Side-chain replacements in a minibinder against a Vibrio S24 family peptidase

The target was an S24 family peptidase from Vibrio, possibly a single domain of it: SAGGGFINEDGESIMVSSHFLPLLNSVRVETLIALRVHGDSMEPAISDEGIVFIDTADKKIIDGKVYVYKQADVLRVKRLEYSVNGLVIKSFNDRYSDERISKKDFDDFCVIGRVIYSINKL

The starting design was an 84-residue minibinder: MPTLDARIAQVKEIMGAAAEILEERRRGDRAVVLLYNRRTDTYAVAAFDLRTPDIVRLLTVFNEPEAEARRRYRRALRSLGLPA

In silico complex, binder last:
Amino acid sequence: SAGGGFINEDGESIMVSSHFLPLLNSVRVETLIALRVHGDSMEPAISDEGIVFIDTADKKIIDGKVYVYKQADVLRVKRLEYSVNGLVIKSFNDRYSDERISKKDFDDFCVIGRVIYSINKL
Amino acid sequence: MPTLDARIAQVKEIMGAAAEILEERRRGDRAVVLLYNRRTDTYAVAAFDLRTPDIVRLLTVFNEPEAEARRRYRRALRSLGLPA
Repeated sequence: SAGGGFINEDGESIMVSSHFLPLLNSVRVETLIALRVHGDSMEPAISDEGIVFIDTADKKIIDGKVYVYKQADVLRVKRLEYSVNGLVIKSFNDRYSDERISKKDFDDFCVIGRVIYSINKL
Repeated sequence: MPTLDARIAQVKEIMGAAAEILEERRRGDRAVVLLYNRRTDTYAVAAFDLRTPDIVRLLTVFNEPEAEARRRYRRALRSLGLPA
């Protein structure tokens, strides 16, 4: 079907056309989640109150990519990269310092999925 | 296409083992859930509308305090035409 090729927000939900999904690099609706982001640590790339789309099937950390992850049951959106002793958690906003997670702390760390698209408030 | 039960289970799993569903309204292929995580003392609201396979409505908001989450829950119910 050619209809409905848009993402629409009505305040409390996002409508995503199935015809838009191929434009997100073969993400299937089954593994897609849309999340509202709180905070400014990823500005300007991802705004406070912006929306990110994540592929929950894509949990492999590739250096510099953006992920939603859970640490001690707190969800965050950050850039991740490996280091020799663990992970480095990076913000796009340079007012925030890098955080480091050693390998011994990985048991309380879980990648939810890779951010593949975002809608920012300007 | 995932069922409502599968979507709700996915959000609960994402939130964590300490999560519980406080409120749920559903009718047909529409649902809104309000979740609470005792470990973090935070709330989440997830809304789903799977009635039209060409258009999938979803949004989850995690890490909210109670008052905001309950307001969001009520707004989501109205948006999807579900009873309070």

The site centred on two target strands. Binder strand 4 paired through its backbone with target I14 and V16 on one and with A34 and R36 on the other. Around this core, binder helix 1 met target V29 to I33 and the hydrophobic L75 and I112, a binder loop faced target D73 and D108, and helix 2 lay against target E12. All structures and outcomes here came from computation, and no affinity was measured. Each variant was built on the best design so far, called the baseline, and compared with it.

1. M1L changed the binder's first residue, which only grazed target V29 and E30. With M1L, the binder was expected to bind less tightly. The variant could not be placed reliably on the target, and the marginal contacts of methionine did not explain the loss.

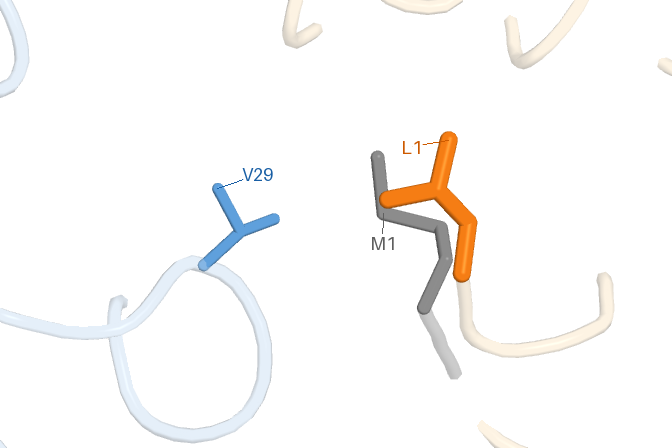
M1L near target V29, with the old side chain gray, the new one orange and the target residue blue. In every panel, a dashed line is a polar contact in that particular model; a bond that most other predictions lack is treated as absent in the text.

2. V61Q/F62M altered the end of strand 4, where V61 rested on target R36 and F62 on target L35 and L75. The predicted interface was about as good as that of the baseline, which was retained. Q61 still lay against R36, while M62 reached L75 but no longer L35. Elsewhere, binder R7 gained a hydrogen bond to the target E30 backbone, and binder L58 lost its pairing with target I14 and its contact with A34. These flexible side chains seemed tolerated together, without net benefit.

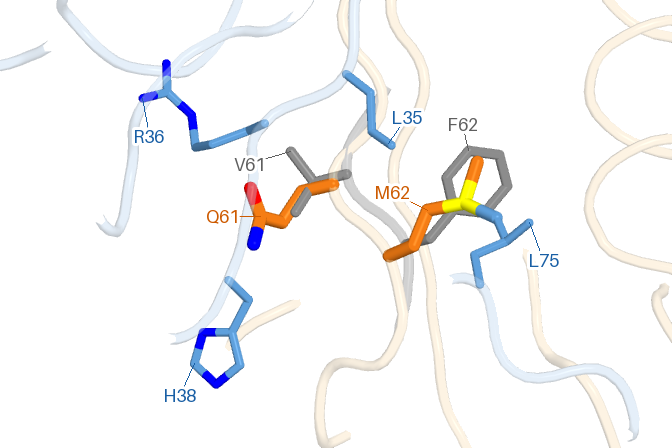
V61Q/F62M with target L35, R36, H38 and L75.

3. R7Y replaced a helix 1 arginine that hydrogen-bonded to the backbone of target V29 and L32 and leaned on E30. It was predicted to make the binder far less potent at binding, and no dependable pose emerged. Arginine can donate hydrogen bonds to several carbonyls at once, an arrangement that tyrosine probably could not reproduce.

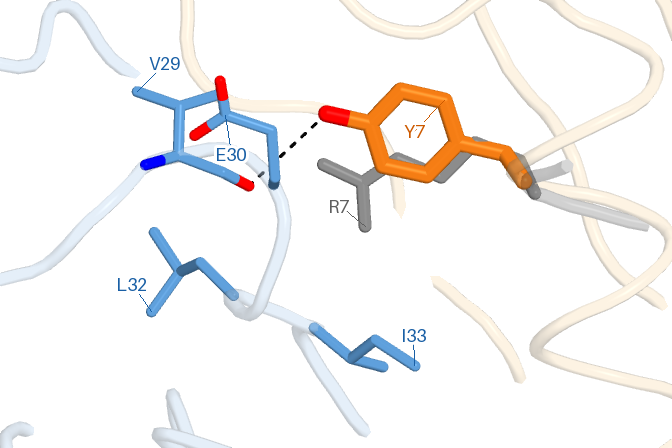
R7Y with target V29, E30, L32 and I33.

4. T40R/I55W changed a loop threonine touching target D73 and a strand 4 isoleucine lying on target M15. When the pair was introduced, computed binding was greatly weakened. The binder's placement was uncertain, so no new contacts could be read. Tryptophan may have crowded the strand pairing, but its effect could not be separated from that of the arginine.

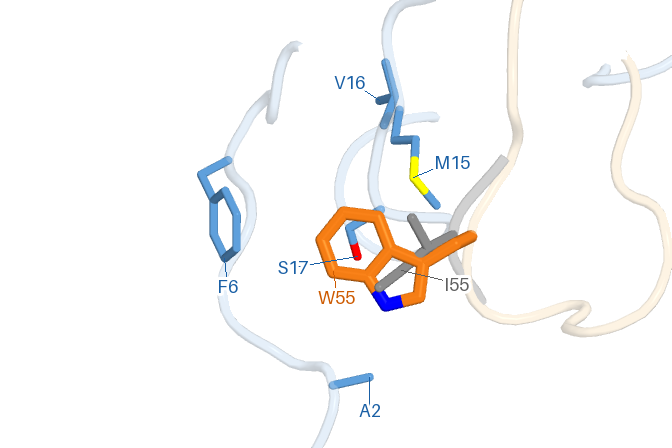
I55W with target A2, F6, M15, V16 and S17.

5. R57F put an aromatic ring on strand 4, where arginine lay across target S13 and M15. The binder was expected to bind less tightly, and the model gave no trustworthy complex. A rigid ring perhaps suited this partly polar surface less well than a flexible chain with a charged tip.

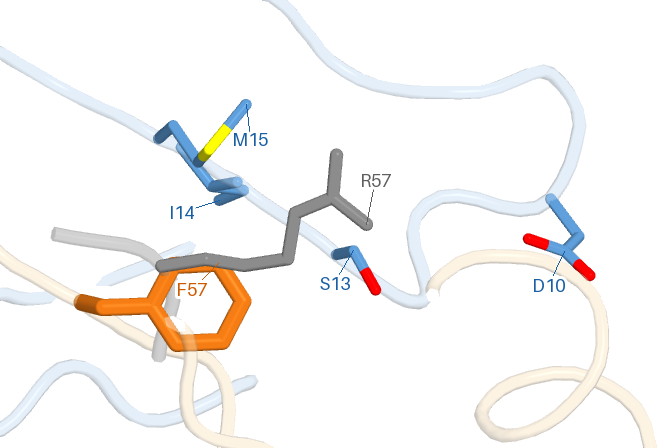
R57F with target D10, S13, I14 and M15.

6. R7W/L59H replaced both the arginine that bound the backbone of target V29 and L32 and a leucine nestled among target E12, S13, I14, A34, L35 and I51. The predicted interface was far worse than the baseline's, with no reliable pose. Lost hydrogen bonds at position 7 would fit the R7Y result, although a polar histidine in a largely hydrophobic pocket could also have contributed.

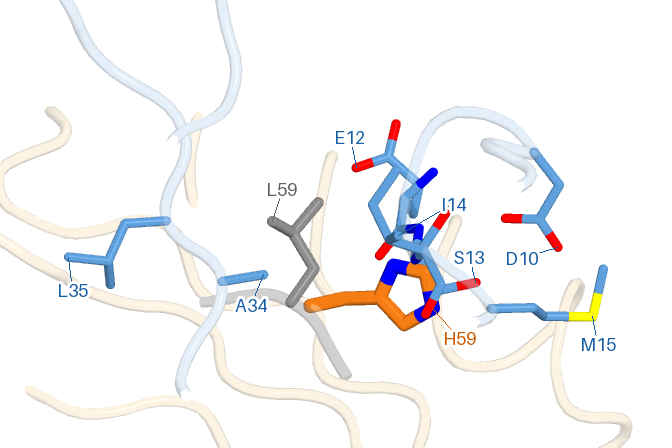
L59H, laid onto the earlier design's pose, with target D10, E12, S13, I14, M15, A34 and L35.

7. I55G/V56I removed the side chain resting on target M15 and enlarged its neighbour, which paired with the target V16 backbone and touched V29. The pair was predicted to make the binder far more potent at binding, and it became the baseline. G55 only skimmed target M15 to S18, while I56 kept the backbone pairing. Binder T52 now reached target M15, L59 reached target R36 and V61 reached target H38, although R57 left target S13. Less bulk at position 55 may have let the strand settle better, but neither replacement was tested alone.

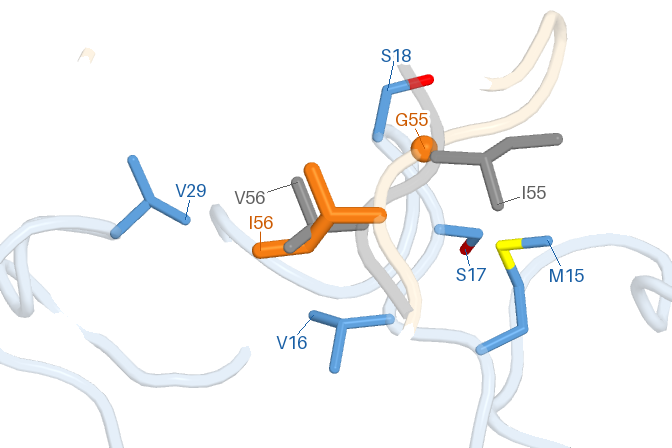
I55G/V56I with target M15, V16, S17, S18 and V29.

8. R72Q neutralised a helix 2 arginine that formed a salt bridge with target E12 but also sat near the positive target R36. When it was introduced into the new baseline, modelled binding was greatly weakened and the pose became uncertain. The salt bridge apparently mattered more than any relief from repulsion.

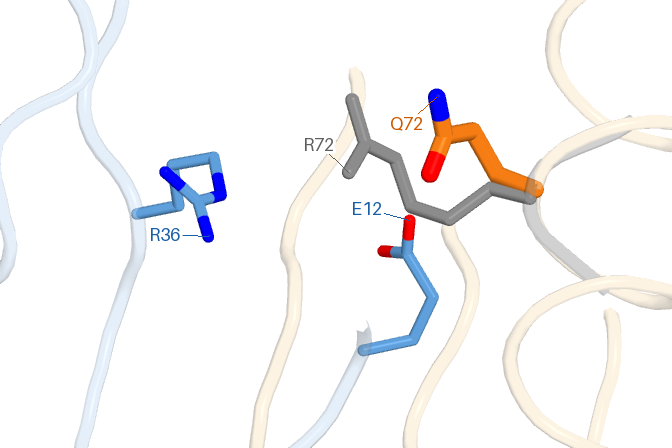
R72Q, laid onto the earlier design's pose, with target E12 and R36.

9. M1K/R75E changed the first residue, which brushed target E30, and the other helix 2 arginine bridging to target E12. With both, the binder was expected to bind far less tightly, and it could not be positioned with confidence. Placing a carboxylate opposite E12 probably turned attraction into repulsion, though M1K could not be cleared, especially given the result with M1L.

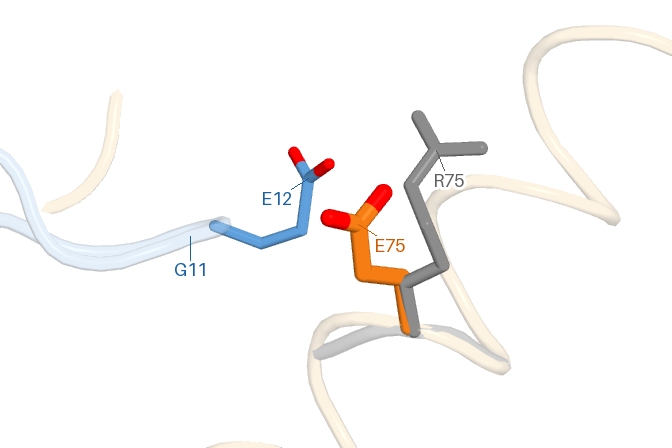
R75E, laid onto the earlier design's pose, with target G11 and E12.

10. In R39F/R72E, the original R39 touched target A72 and formed salt bridges with D73 and D108, while R72 bridged to target E12. The computed interface was far worse than the baseline's, and no credible pose was found. Charge pairing was presumably lost at both acidic patches. The result agreed with R72Q but left the separate cost of R39F unknown.

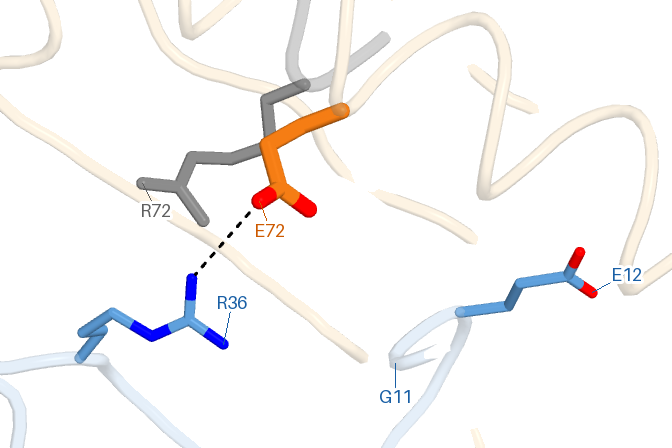
R72E with target G11, E12 and R36.

11. V61T exchanged a methyl for a hydroxyl on a strand 4 residue lying against target R36 and H38. It was predicted to make the binder more potent at binding, and it joined I55G/V56I in the baseline. T61 stayed against R36 and now hydrogen-bonded to it. The binder F62 backbone gained a hydrogen bond to target H38 as binder E64 lost one, and binder R72 came into contact with target R36. Threonine likely helped by keeping valine's strand-friendly branched shape while offering the target arginine an acceptor.

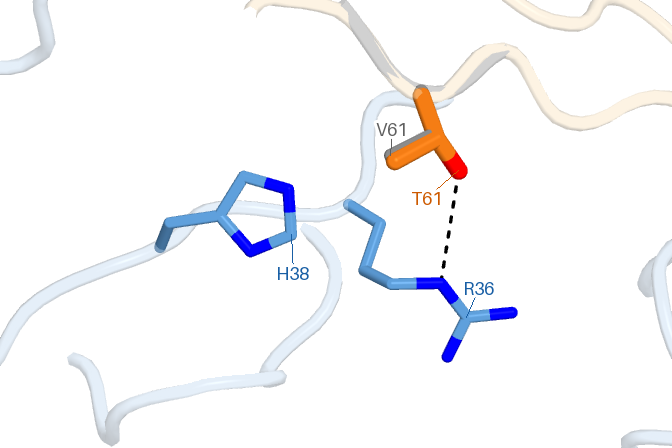
V61T with target R36 and H38.

12. D54Q removed a charge from the loop before strand 4, where aspartate touched target M15 and paired with the S18 backbone. When it was introduced, predicted binding was essentially unchanged, and the baseline stood. Glutamine kept both contacts, suggesting that this position worked mainly through its backbone.

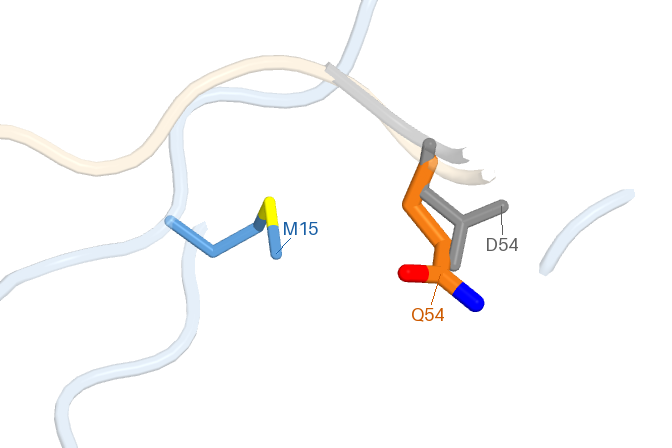
D54Q with target M15.

13. E13D/T40V shortened a helix 1 glutamate that scarcely reached target K70 and took the hydroxyl from the threonine against target D73. The binder was expected to bind about as tightly, so neither was carried forward. Binder D13 made a backbone hydrogen bond to K70, V40 still touched D73, and binder L58 gained contact with target V16. The hydroxyl at position 40 seemed dispensable, at least in this combination.

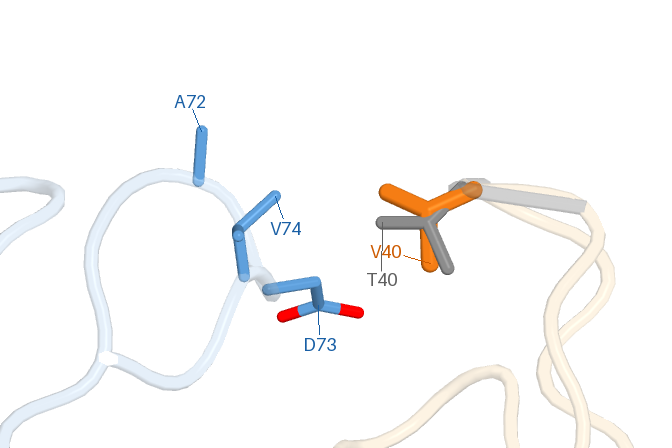
T40V with target A72, D73 and V74.

14. L59Y/T60L enlarged two central residues of strand 4. L59 sat among target E12, S13, A34, L35, R36 and I51, while T60 paired with the backbone of A34 and R36 and touched L35. The predicted interface was far worse than the baseline's. Y59 hydrogen-bonded to target R36 and the G11 backbone but lost S13 and L35, whereas L60 kept the contacts of threonine. Further away, binder R7 and I56 lost their hold on target V29, though they gained other contacts, and Q10 left target I33. The larger side chains may have shifted the binder at a cost the new bonds did not repay, but neither was isolated.

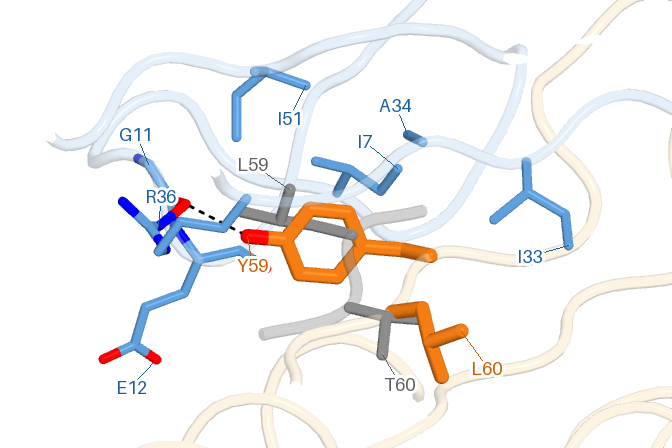
L59Y/T60L with target I7, G11, E12, I33, A34, R36 and I51.

15. R57W/L59N replaced the arginine now lying along target S13, I14 and M15, together with the same pocket leucine. The pair was predicted to make the binder far less potent at binding. W57 kept those neighbours, but N59 hydrogen-bonded to the target E12 backbone and gave up A34, L35, R36 and I51. The hydrogen bonds from binder T61 to target R36 and from F62 to target H38 also went, although binder E64 bonded to H38 and R72 bridged to target E49. An underfilled pocket was one plausible cause, with the tryptophan's share unresolved by this variant.

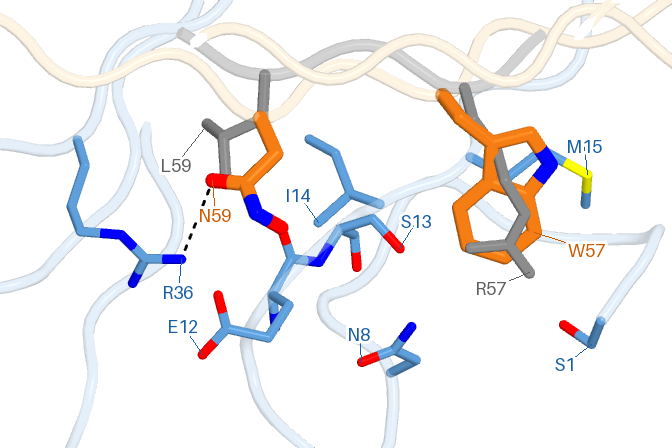
R57W/L59N with target S1, N8, E12, S13, I14, M15 and R36.

16. R57W alone changed the arginine on target S13, I14 and M15 while leaving L59 intact. When it was introduced, computed binding was greatly weakened. W57 touched I14 and M15 but not S13, binder T52 lost target M15, and binder R72 again bridged to target E49. Tryptophan was thus enough for a large predicted loss, so the previous result could not be pinned on L59N. Together with R57F, this suggested that the surface accommodated aromatic rings poorly, though the modest contact changes hardly explained the size of the effect.

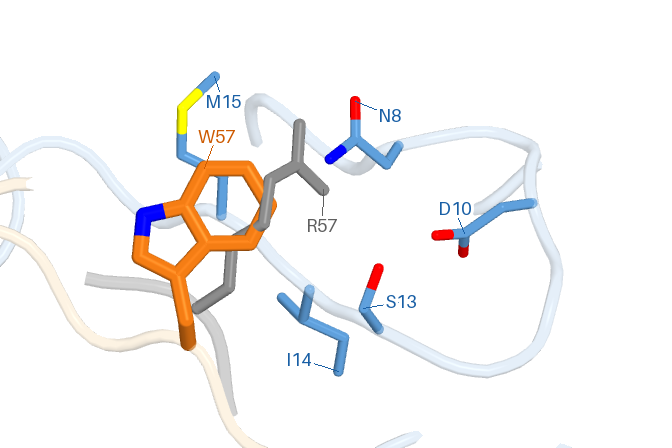
R57W with target N8, D10, S13, I14 and M15.

The best design was I55G/V56I/V61T, which had a confidently modelled interface and was predicted to bind far better than the start: MPTLDARIAQVKEIMGAAAEILEERRRGDRAVVLLYNRRTDTYAVAAFDLRTPDGIRLLTTFNEPEAEARRRYRRALRSLGLPA

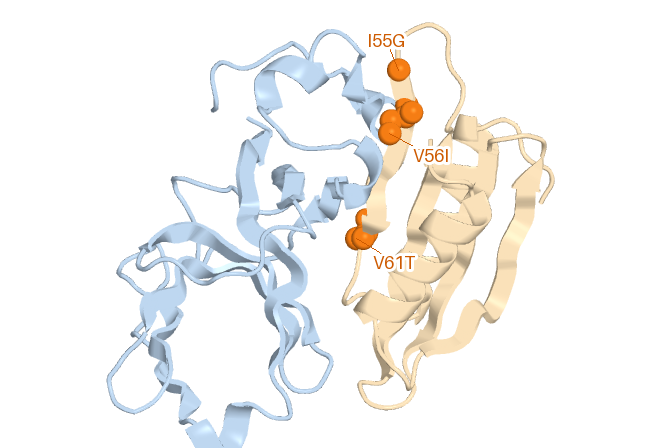
The final complex, with the target pale blue, the binder pale orange and the side chains changed by I55G/V56I/V61T as orange spheres.

The predictions favored a binder whose strand 4 paired through positions 56, 58 and 60 with the backbone of target V16, I14, A34 and R36. Along that strand they preferred glycine at 55 together with isoleucine at 56, a flexible arginine at 57, and a small hydrogen-bonding threonine at 61 facing target R36. Leucine remained the best-supported choice at 59, although its alternatives were only tried alongside other replacements.

Around the strand, they favored keeping binder R7 for the backbone of target V29 and L32, and R72 for target E12. Paired replacements gave weaker support for R75 beside target E12 and R39 beside target D73 and D108. Binder positions 13, 40, 54 and 62 tolerated the mild changes tried. The things to avoid, on these predictions, were aromatic rings at 7 or 57, loss of positive charge opposite target E12 and, for unclear reasons, leucine at position 1. Trading the hydrophobic fit at 59 for extra hydrogen bonds also looked unpromising.